# Nanobody variants against NDUFAF3, residue by residue

A loop glutamate stands out at this site, a charged residue next to a patch of leucine, isoleucine, methionine and proline. The target is NADH dehydrogenase [ubiquinone] 1 alpha subcomplex assembly factor 3 (NDUFAF3), and the binder is a 118-residue nanobody that meets it through CDR2 and CDR3.

Target sequence: MQKEQHSEAVIYSYSPQGFNIDGNRVIGPCAVIPPAILQWNVGSFTDITIESLALFYMLEPRIEMLVLGTGGRVERIDAEAIAFLRKKGIAVEVQDTANACATFNFLSSERRIVAAGLIPPPISTALE

Starting nanobody: EVQLVESGGGVVQPGGSLRLSCAASGFTLSSYALAWYRQAAGIERELIASILQGSWKLYVDSVKGRFTISRDNSENTMYLQMNSLRAEDTGLYYCARLKLFSLRPDYWGQGTLVTVSS

Backbone model:
């Protein structure tokens, strides 16, 4: 049997309303700190600040990596917030939410100490 | 019936230590996130520490390094070890069970009083 882990969670699907994680429907933005799943009080990528990231850097033991999903496309995150996490020894990966889910699932399956902060992607169609 | 019963409060000098216990019944402790809250006179209850599903712990800055939250699933009991106590730590300490997918409580204990005075 595998060694005891802090995390075993799989993000099965996502929609503009939220996420299906391990068969649980989570409405709105969420923090995935396996096996814990929490609603995350962040409405958009502009709300991602040192303060809103406190949930992730206040954890003991320290997570190795935080994967941030910014919604329908990758968005710039406050550089000060990213630098703050890096000083705490936390690597940060910023992606659009679809890619963030895939990255999180992969890292989690590799038994890495990883968490995710995910904003649901909007329903949008880019017409050319 | 969900019940949470705190014990271990008392009077202690600044710099002293106390260990609070929260005995749970009516649910499996490991299935829920749990928390300790503190209420000083005239102030709303405030979160001070939480233990999430698995082994993750969360502390507010004012107690980090001084307080340690833990649980013993076989005893269905949560603990708060409080070291280096200060006058501002005085208050009623409540244990709480948190709603699934949330840091918001759905059940509370009755509270245990901690008084830090010289």
């Amino acid at each position: 049997m595998q060694k005891e882990q802090h995390s075993e969670a799989v993000i099965y699907s996502y929609s503009p309303q939220g996420f299906n994680i391990d068969g649980n429907r989570v409405i709105g933005p969420c923090a995935v700190i396996p096996p814990a799943i929490l609603q995350w009080n962040v409405g958009s990528f502009t709300d991602i600040t040192i303060e809103s990231l406190a949930l992730f850097y206040m954890l003991e033991p320290r997570i190795e990596m935080l994967v941030l999903g910014t919604g329908g496309r990758v968005e710039r995150i406050d550089a000060e917030a990213i630098a703050f996490l890096r000083k705490k020894g936390i690597a940060v990966e910023v992606q659009d939410t679809a890619n963030a889910c895939a990255t999180f699932n992969f890292l989690s399956s590799e038994r890495r100490i990883v968490a995710a902060g995910l904003i649901p992607p909007p329903i949008s169609t880019a017409l050319e | 019936e969900v019940q949470l019963v705190e014990s271990g409060g008392g009077v202690v000098q600044p710099g002293g230590s106390l260990r609070l216990s929260c005995a749970a019944s009516g649910f499996t402790l490991s299935s829920y996130a749990l928390a300790w809250y503190r209420q000083a006179a005239g102030i709303e209850r405030e979160l001070i520490a939480s233990i999430l599903q698995g082994s993750w712990k969360l502390y507010v800055d004012s107690v980090k390094g001084r307080f340690t939250i833990s649980r013993d699933n076989s005893e269905n009991t949560m603990y708060l070890q409080m070291n280096s106590l200060r006058a501002e730590d005085t208050g009623l300490y409540y244990c709480a069970r948190l709603k699934l997918f949330s840091l918001r409580p759905d059940y509370w204990g009755q509270g245990t009083l901690v008084t830090v005075s010289s």

Every structure and outcome here is computed, with nothing measured at the bench. Numbering is sequential along each chain, not an antibody scheme. All replacements are in the binder, and each round starts from the best design so far, the parent.

## Round 1: L103Y

Leu103 in CDR3 rests against the target's Leu38. With tyrosine there, engagement with the target likely fades, so the parent stays. The ring keeps Leu38 and also reaches target Leu55, so the contacts alone don't explain the drop.

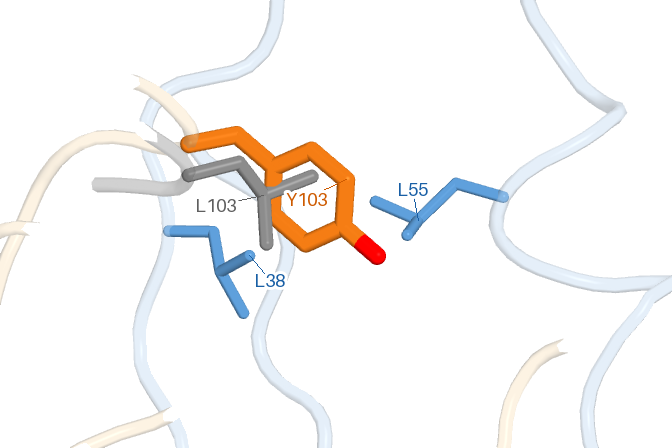
L103Y, with the old side chain in gray, the new one in orange, and target Leu38 and Leu55 in blue. Dashes in these pictures mark polar contacts in a single prediction; some don't hold up in repeat predictions, and the text doesn't count them.

## Round 2: F101V

Phe101 in CDR3 lies against target Asn24 and Ile37 and shares a backbone hydrogen bond with Gln39. F101V is predicted to make the nanobody bind far worse. Valine keeps that bond but contacts Leu38 and Gln39 instead, probably lacking the ring's reach.

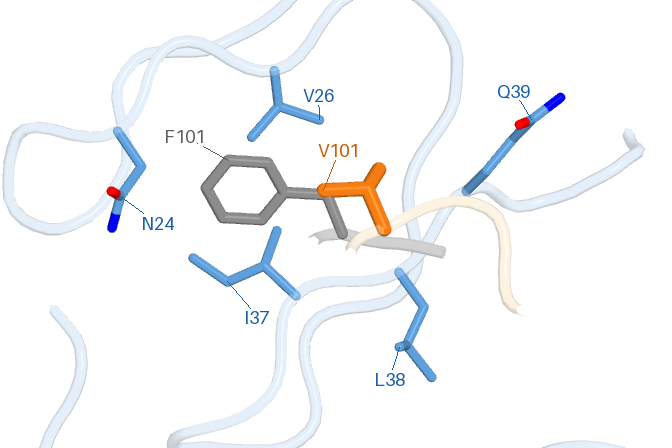
F101V beside target Asn24, Val26, Ile37, Leu38 and Gln39.

## Round 3: Q53I, L58I, S102F

In CDR2, Gln53 contacts target Pro35 and Ala36, and Leu58 sits on the target's helical Leu55 and Met58. Ser102 in CDR3 grazes target Leu38. The computed result is a loss in affinity. Ile53 hardly reaches its neighbors, Ile58 trades target Leu55 for Leu59, and Phe102 meets target Gln39. The loss can't be assigned to one replacement.

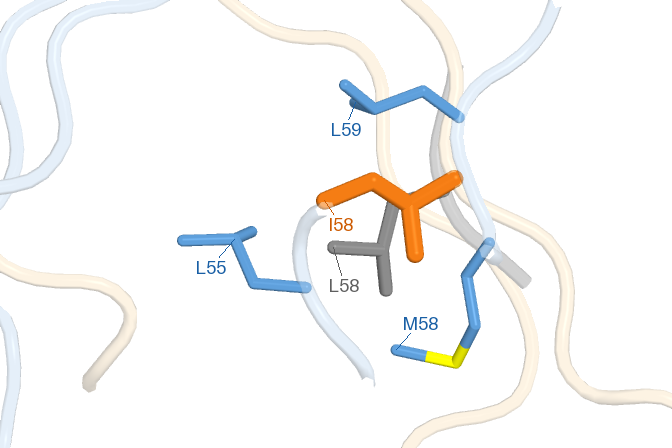
L58I beside target Leu55, Met58 and Leu59.

## Round 4: S102Y

Ser102, at the edge of target Leu38, now changes alone. The nanobody is expected to bind less readily. Tyrosine leans on target Gln39 and hydrogen-bonds to it, which looks useful and leaves the decline unexplained.

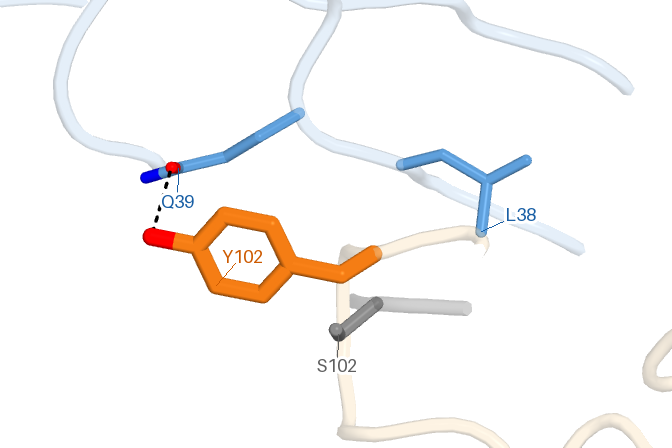
S102Y beside target Leu38 and Gln39.

## Round 5: A33S, S55R, S102T

Ala33 in CDR1 has no lasting target contact, while Ser55 and Ser102 skim target Glu60 and Leu38, respectively. Modelled binding is about as strong as in the parent, which is retained. All three new side chains remain peripheral at most, and Arg55 forms no salt bridge with target Glu60.

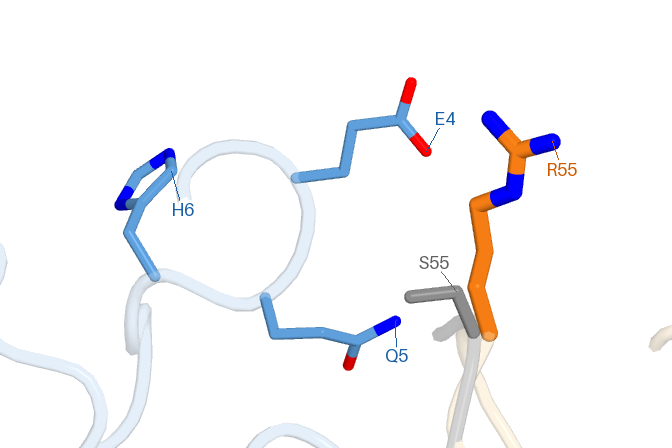
S55R beside target Glu4, Gln5 and His6.

## Round 6: Q53R, G54N, K57T

Gln53 lies on target Pro35 and Ala36, Gly54 brushes that proline, and Lys57 pairs backbone to backbone with target Glu60. This variant's engagement likely fades sharply. It can't be placed reliably on the target, so the cause remains open.

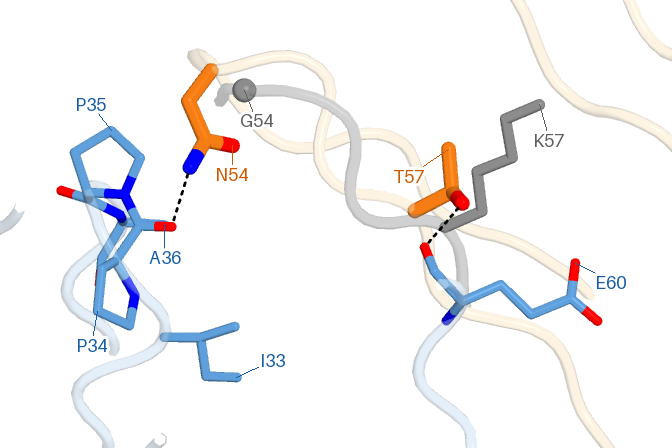
K57T and G54N with target Ile33, Pro34, Pro35, Ala36 and Glu60.

## Round 7: G54T

Gly54, having no side chain, only just reaches target Pro35. G54T is predicted to make the nanobody bind better, and this becomes the parent.

Threonine covers target Pro35 and Ala36. Elsewhere, binder Leu47 and the Tyr59 backbone engage target Met58, and binder Asp61 forms a salt bridge with target Lys88. Binder Leu52 and Gln53 release Ala36, and Phe101 leaves target Asn24. The gain may reflect this wider adjustment as well as local packing.

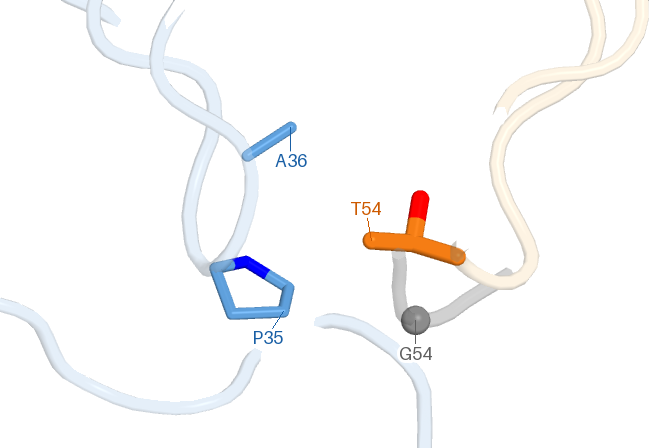
G54T beside target Pro35 and Ala36.

## Round 8: K57I, L58I, F101E

Lys57 and Phe101 make backbone hydrogen bonds to target Glu60 and Gln39, respectively, while Leu58 now spans target Leu55, Met58 and Leu59. The variant shows a large loss in computed affinity. No dependable binding geometry emerges. A charge near the hydrophobic strand could be costly, but F101E isn't tested alone.

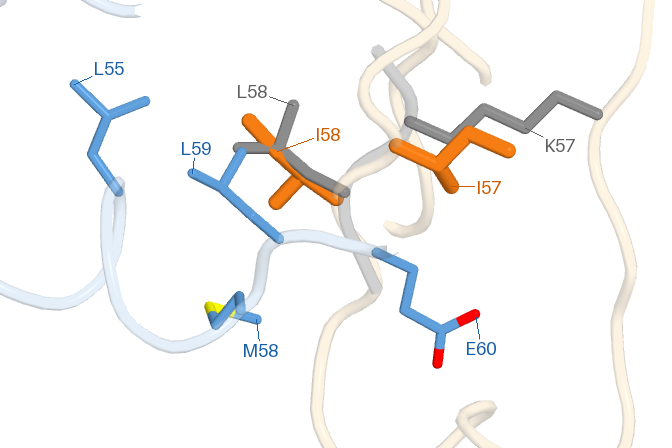
L58I and K57I with target Leu55, Met58, Leu59 and Glu60.

## Round 9: L58I

Leu58, nestled against target Leu55, Met58 and Leu59, is swapped for its isomer. The nanobody is expected to bind far less readily. Isoleucine loses Leu55, and binder Leu47 comes off target Met58. Since hydrophobicity hardly changes, branching next to the backbone probably fits this surface poorly.

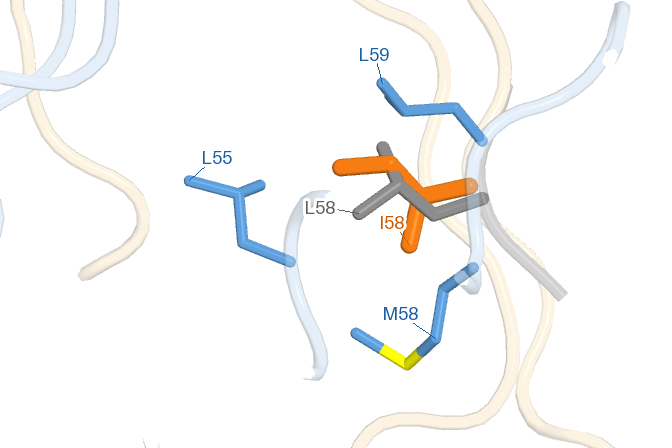
L58I with target Leu55, Met58 and Leu59.

## Round 10: T54V

Thr54 sits on target Pro35 and Ala36, and valine exchanges its hydroxyl for a methyl. Modelled binding is much weaker than in the parent. Val54 keeps only Pro35, while binder Leu47 and Leu103 lose their contacts with the target helix. A polar group may suit this spot better, although no hydrogen bond from Thr54 to the target is seen.

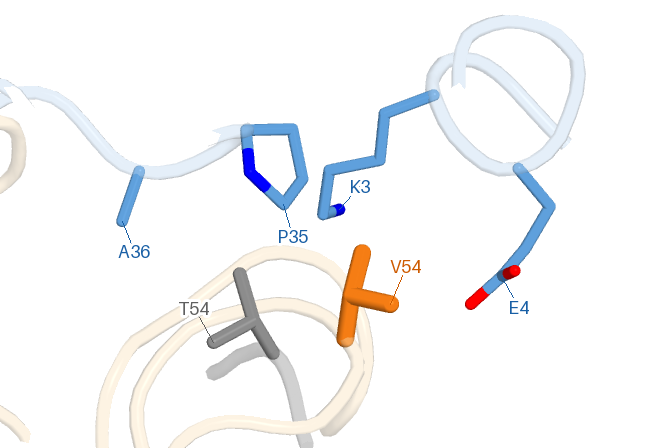
T54V beside target Lys3, Glu4, Pro35 and Ala36.

## Round 11: L58Q

Glutamine puts an amide where Leu58 meets target Leu55, Met58 and Leu59. Engagement likely falls steeply. The complex is too uncertain to read contacts from, but burying a polar group among these nonpolar side chains is a plausible cost.

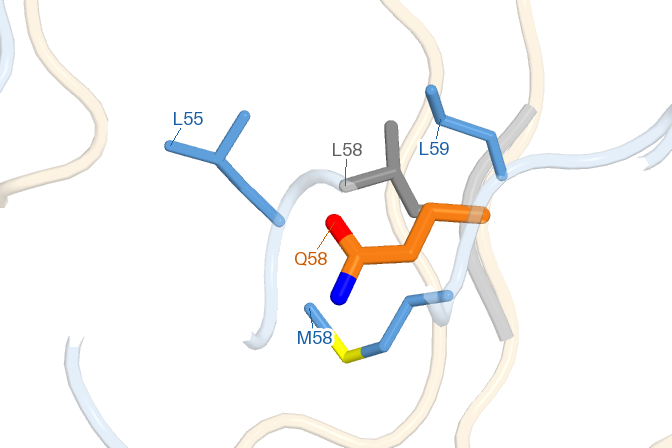
L58Q laid onto the parent's pose, with target Leu55, Met58 and Leu59.

## Round 12: L58S, S102A, L103W

Leu58 occupies the same patch, Ser102 skims target Leu38 and Gln39, and Leu103 now bridges target Leu38 and Leu55. Together the replacements are predicted to make binding far worse. No trustworthy placement results. Losing Leu58 is a reasonable suspect, though the other two may contribute.

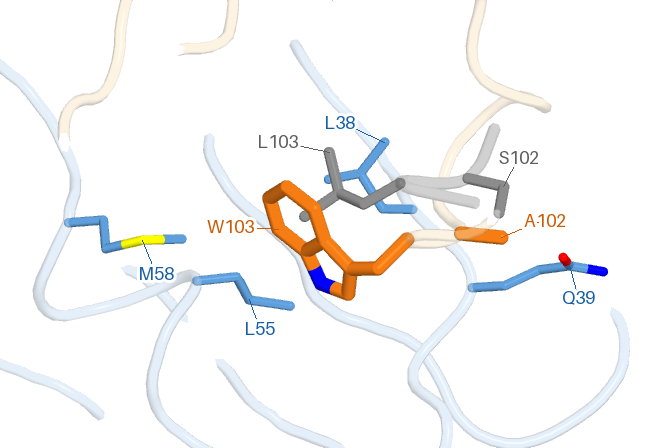
L103W and S102A laid onto the parent's pose, with target Leu38, Gln39, Leu55 and Met58.

## Round 13: F101L

In this parent, Phe101's steady contact is its backbone hydrogen bond to target Gln39. F101L brings a loss in computed affinity. The bond survives, but binder Leu103 slips off target Leu55, suggesting that the ring helps position CDR3.

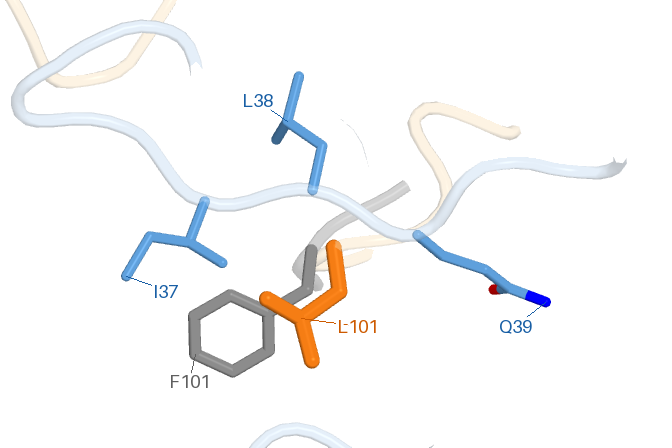
F101L beside target Ile37, Leu38 and Gln39.

## Round 14: S55G

Ser55 in CDR2 has no persistent target contact here. With S55G the nanobody is expected to bind more readily, and glycine joins Thr54 in the new parent. Gly55 makes no steady contact either, and binder Trp56 loses target Ile63. Contacts don't account for the gain, though glycine may ease the loop's turn.

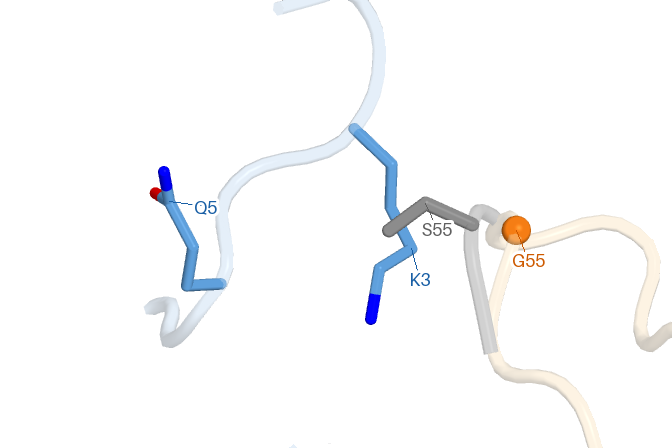
S55G with target Lys3 and Gln5.

## Round 15: L58I, Y59N, F101W

Leu58 holds its hydrophobic patch, Tyr59 rests on target Glu60 and pairs backbones with Met58, and Phe101 pairs with target Gln39. Modelled binding is far weaker than in the parent. No reliable arrangement is found. L58I was damaging alone, so this says little about the other two.

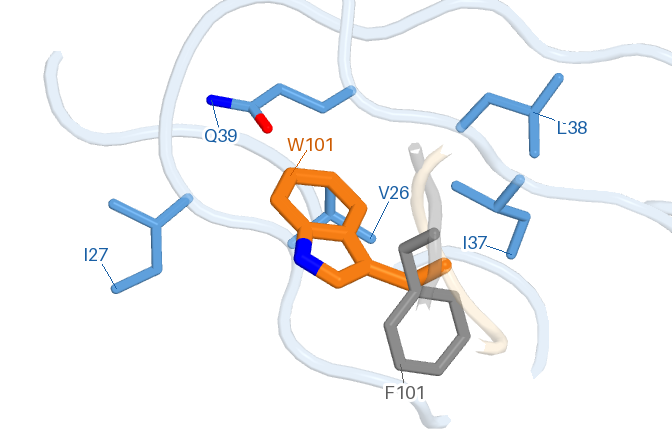
F101W with target Val26, Ile27, Ile37, Leu38 and Gln39.

## Round 16: L98F

Leu98 in CDR3 has no regular contact with the target. The L98F variant's engagement likely drops a long way. Phenylalanine makes no steady contact either, so the interface offers no explanation. The larger ring might disturb the loop's own packing.

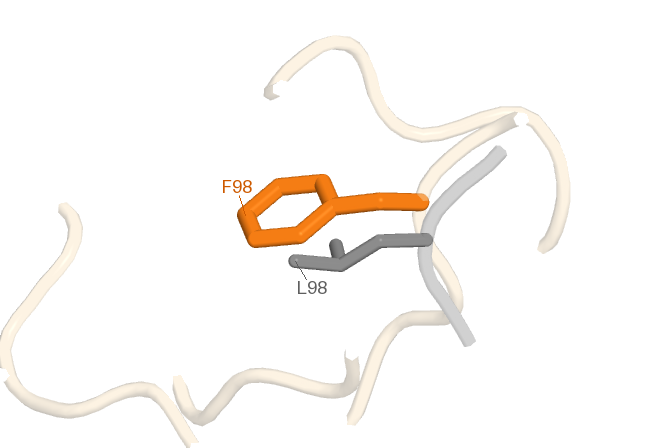
L98F, with no target residue close enough to draw.

## Round 17: L29I, T54G, K57T

Leu29 in CDR1 is off the interface, Thr54 covers target Pro35 and Ala36, and Lys57 pairs with the backbone of target Glu60. The combination is predicted to bind better, and all three are carried forward.

The nanobody shifts on the target. Thr57 keeps the backbone pairing and adds a side-chain hydrogen bond to Glu60's backbone, a job suited to a short hydroxyl-bearing residue. Gly54 makes only glancing contacts, binder Leu52 and Gln53 regain target Ala36, and the Gly55 backbone bonds to target Glu4. Binder Leu47 and Tyr59 give up their links to target Met58, and Ile29 stays uninvolved. Thr57 is an appealing explanation, but no variant isolates it.

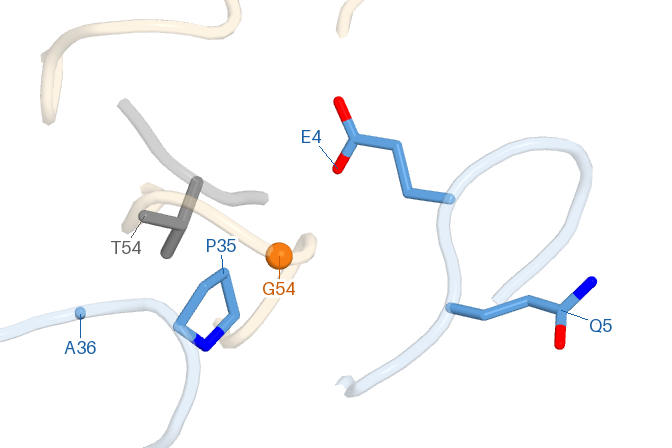
T54G beside target Glu4, Gln5, Pro35 and Ala36.

## Round 18: Q53L, G55P, T57R

Gln53 contacts target Ala36, while Gly55 and Thr57 hydrogen-bond to target Glu4 and Glu60, respectively. The computed loss in affinity is large, and the parent stays. Leu53 keeps Ala36, but Pro55 loses the Glu4 bond and Arg57 retains only the backbone pairing. The missing bonds and proline's rigidity could both contribute.

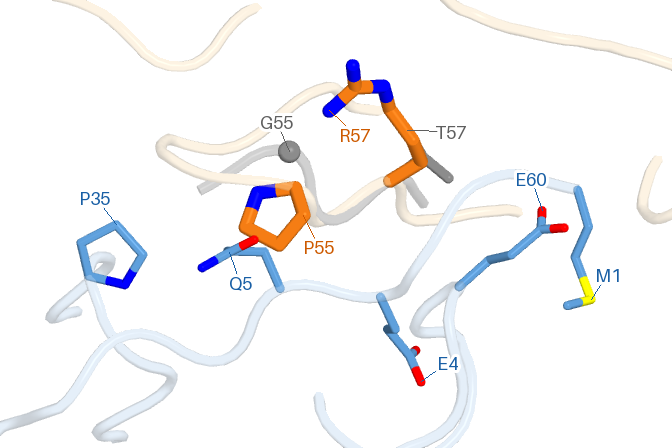
T57R and G55P with target Met1, Glu4, Gln5, Pro35 and Glu60.

## What this target wants

The best design is the round 17 variant, predicted to bind far better than the start, with a confidently modelled interface. It carries L29I, S55G and K57T, with position 54 back at glycine.

Final nanobody: EVQLVESGGGVVQPGGSLRLSCAASGFTISSYALAWYRQAAGIERELIASILQGGWTLYVDSVKGRFTISRDNSENTMYLQMNSLRAEDTGLYYCARLKLFSLRPDYWGQGTLVTVSS

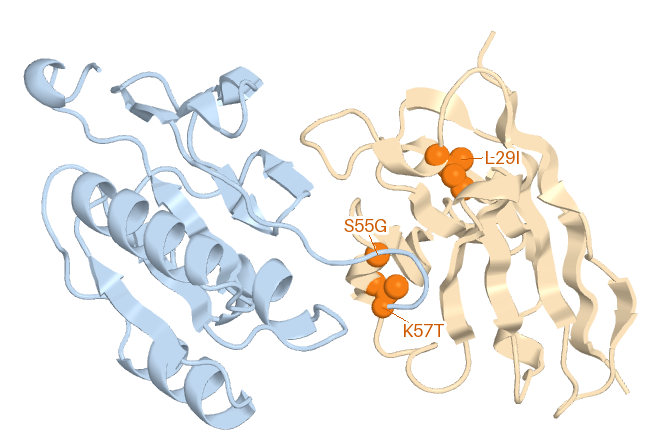
The final complex, with the target in pale blue, the binder in pale orange, and side chains that differ from the start as orange spheres.

The predictions favor a hydrophobic center in CDR2. Trp56, never varied, lies against target His6, Ile33, Leu59, Pro61, Ile63 and Ile113, with hydrogen bonds to His6 and the Ile33 and Pro34 backbones. Binder position 58 prefers leucine, which ends up on target Met58 and Leu59. In CDR3, the favored residues are Phe101, over target Asn24, Val26 and Ile37 and backbone-paired with Gln39, and Leu103, on target Leu38.

Polar contacts surround this center. Target Glu60 takes hydrogen bonds from binder Thr57 and a salt bridge from framework Lys64. Target Glu4 is held by the binder's Gly55 backbone and framework Arg71 and Asn73. Glycine is favored at 55, while 54 suits threonine or glycine depending on the accompanying residues.

The predictions disfavor isoleucine or glutamine at 58, valine at 54, smaller aliphatic residues at 101, and the aromatics tried at 98, 102 and 103. They also advise against choosing a larger side chain merely because it touches more of the target.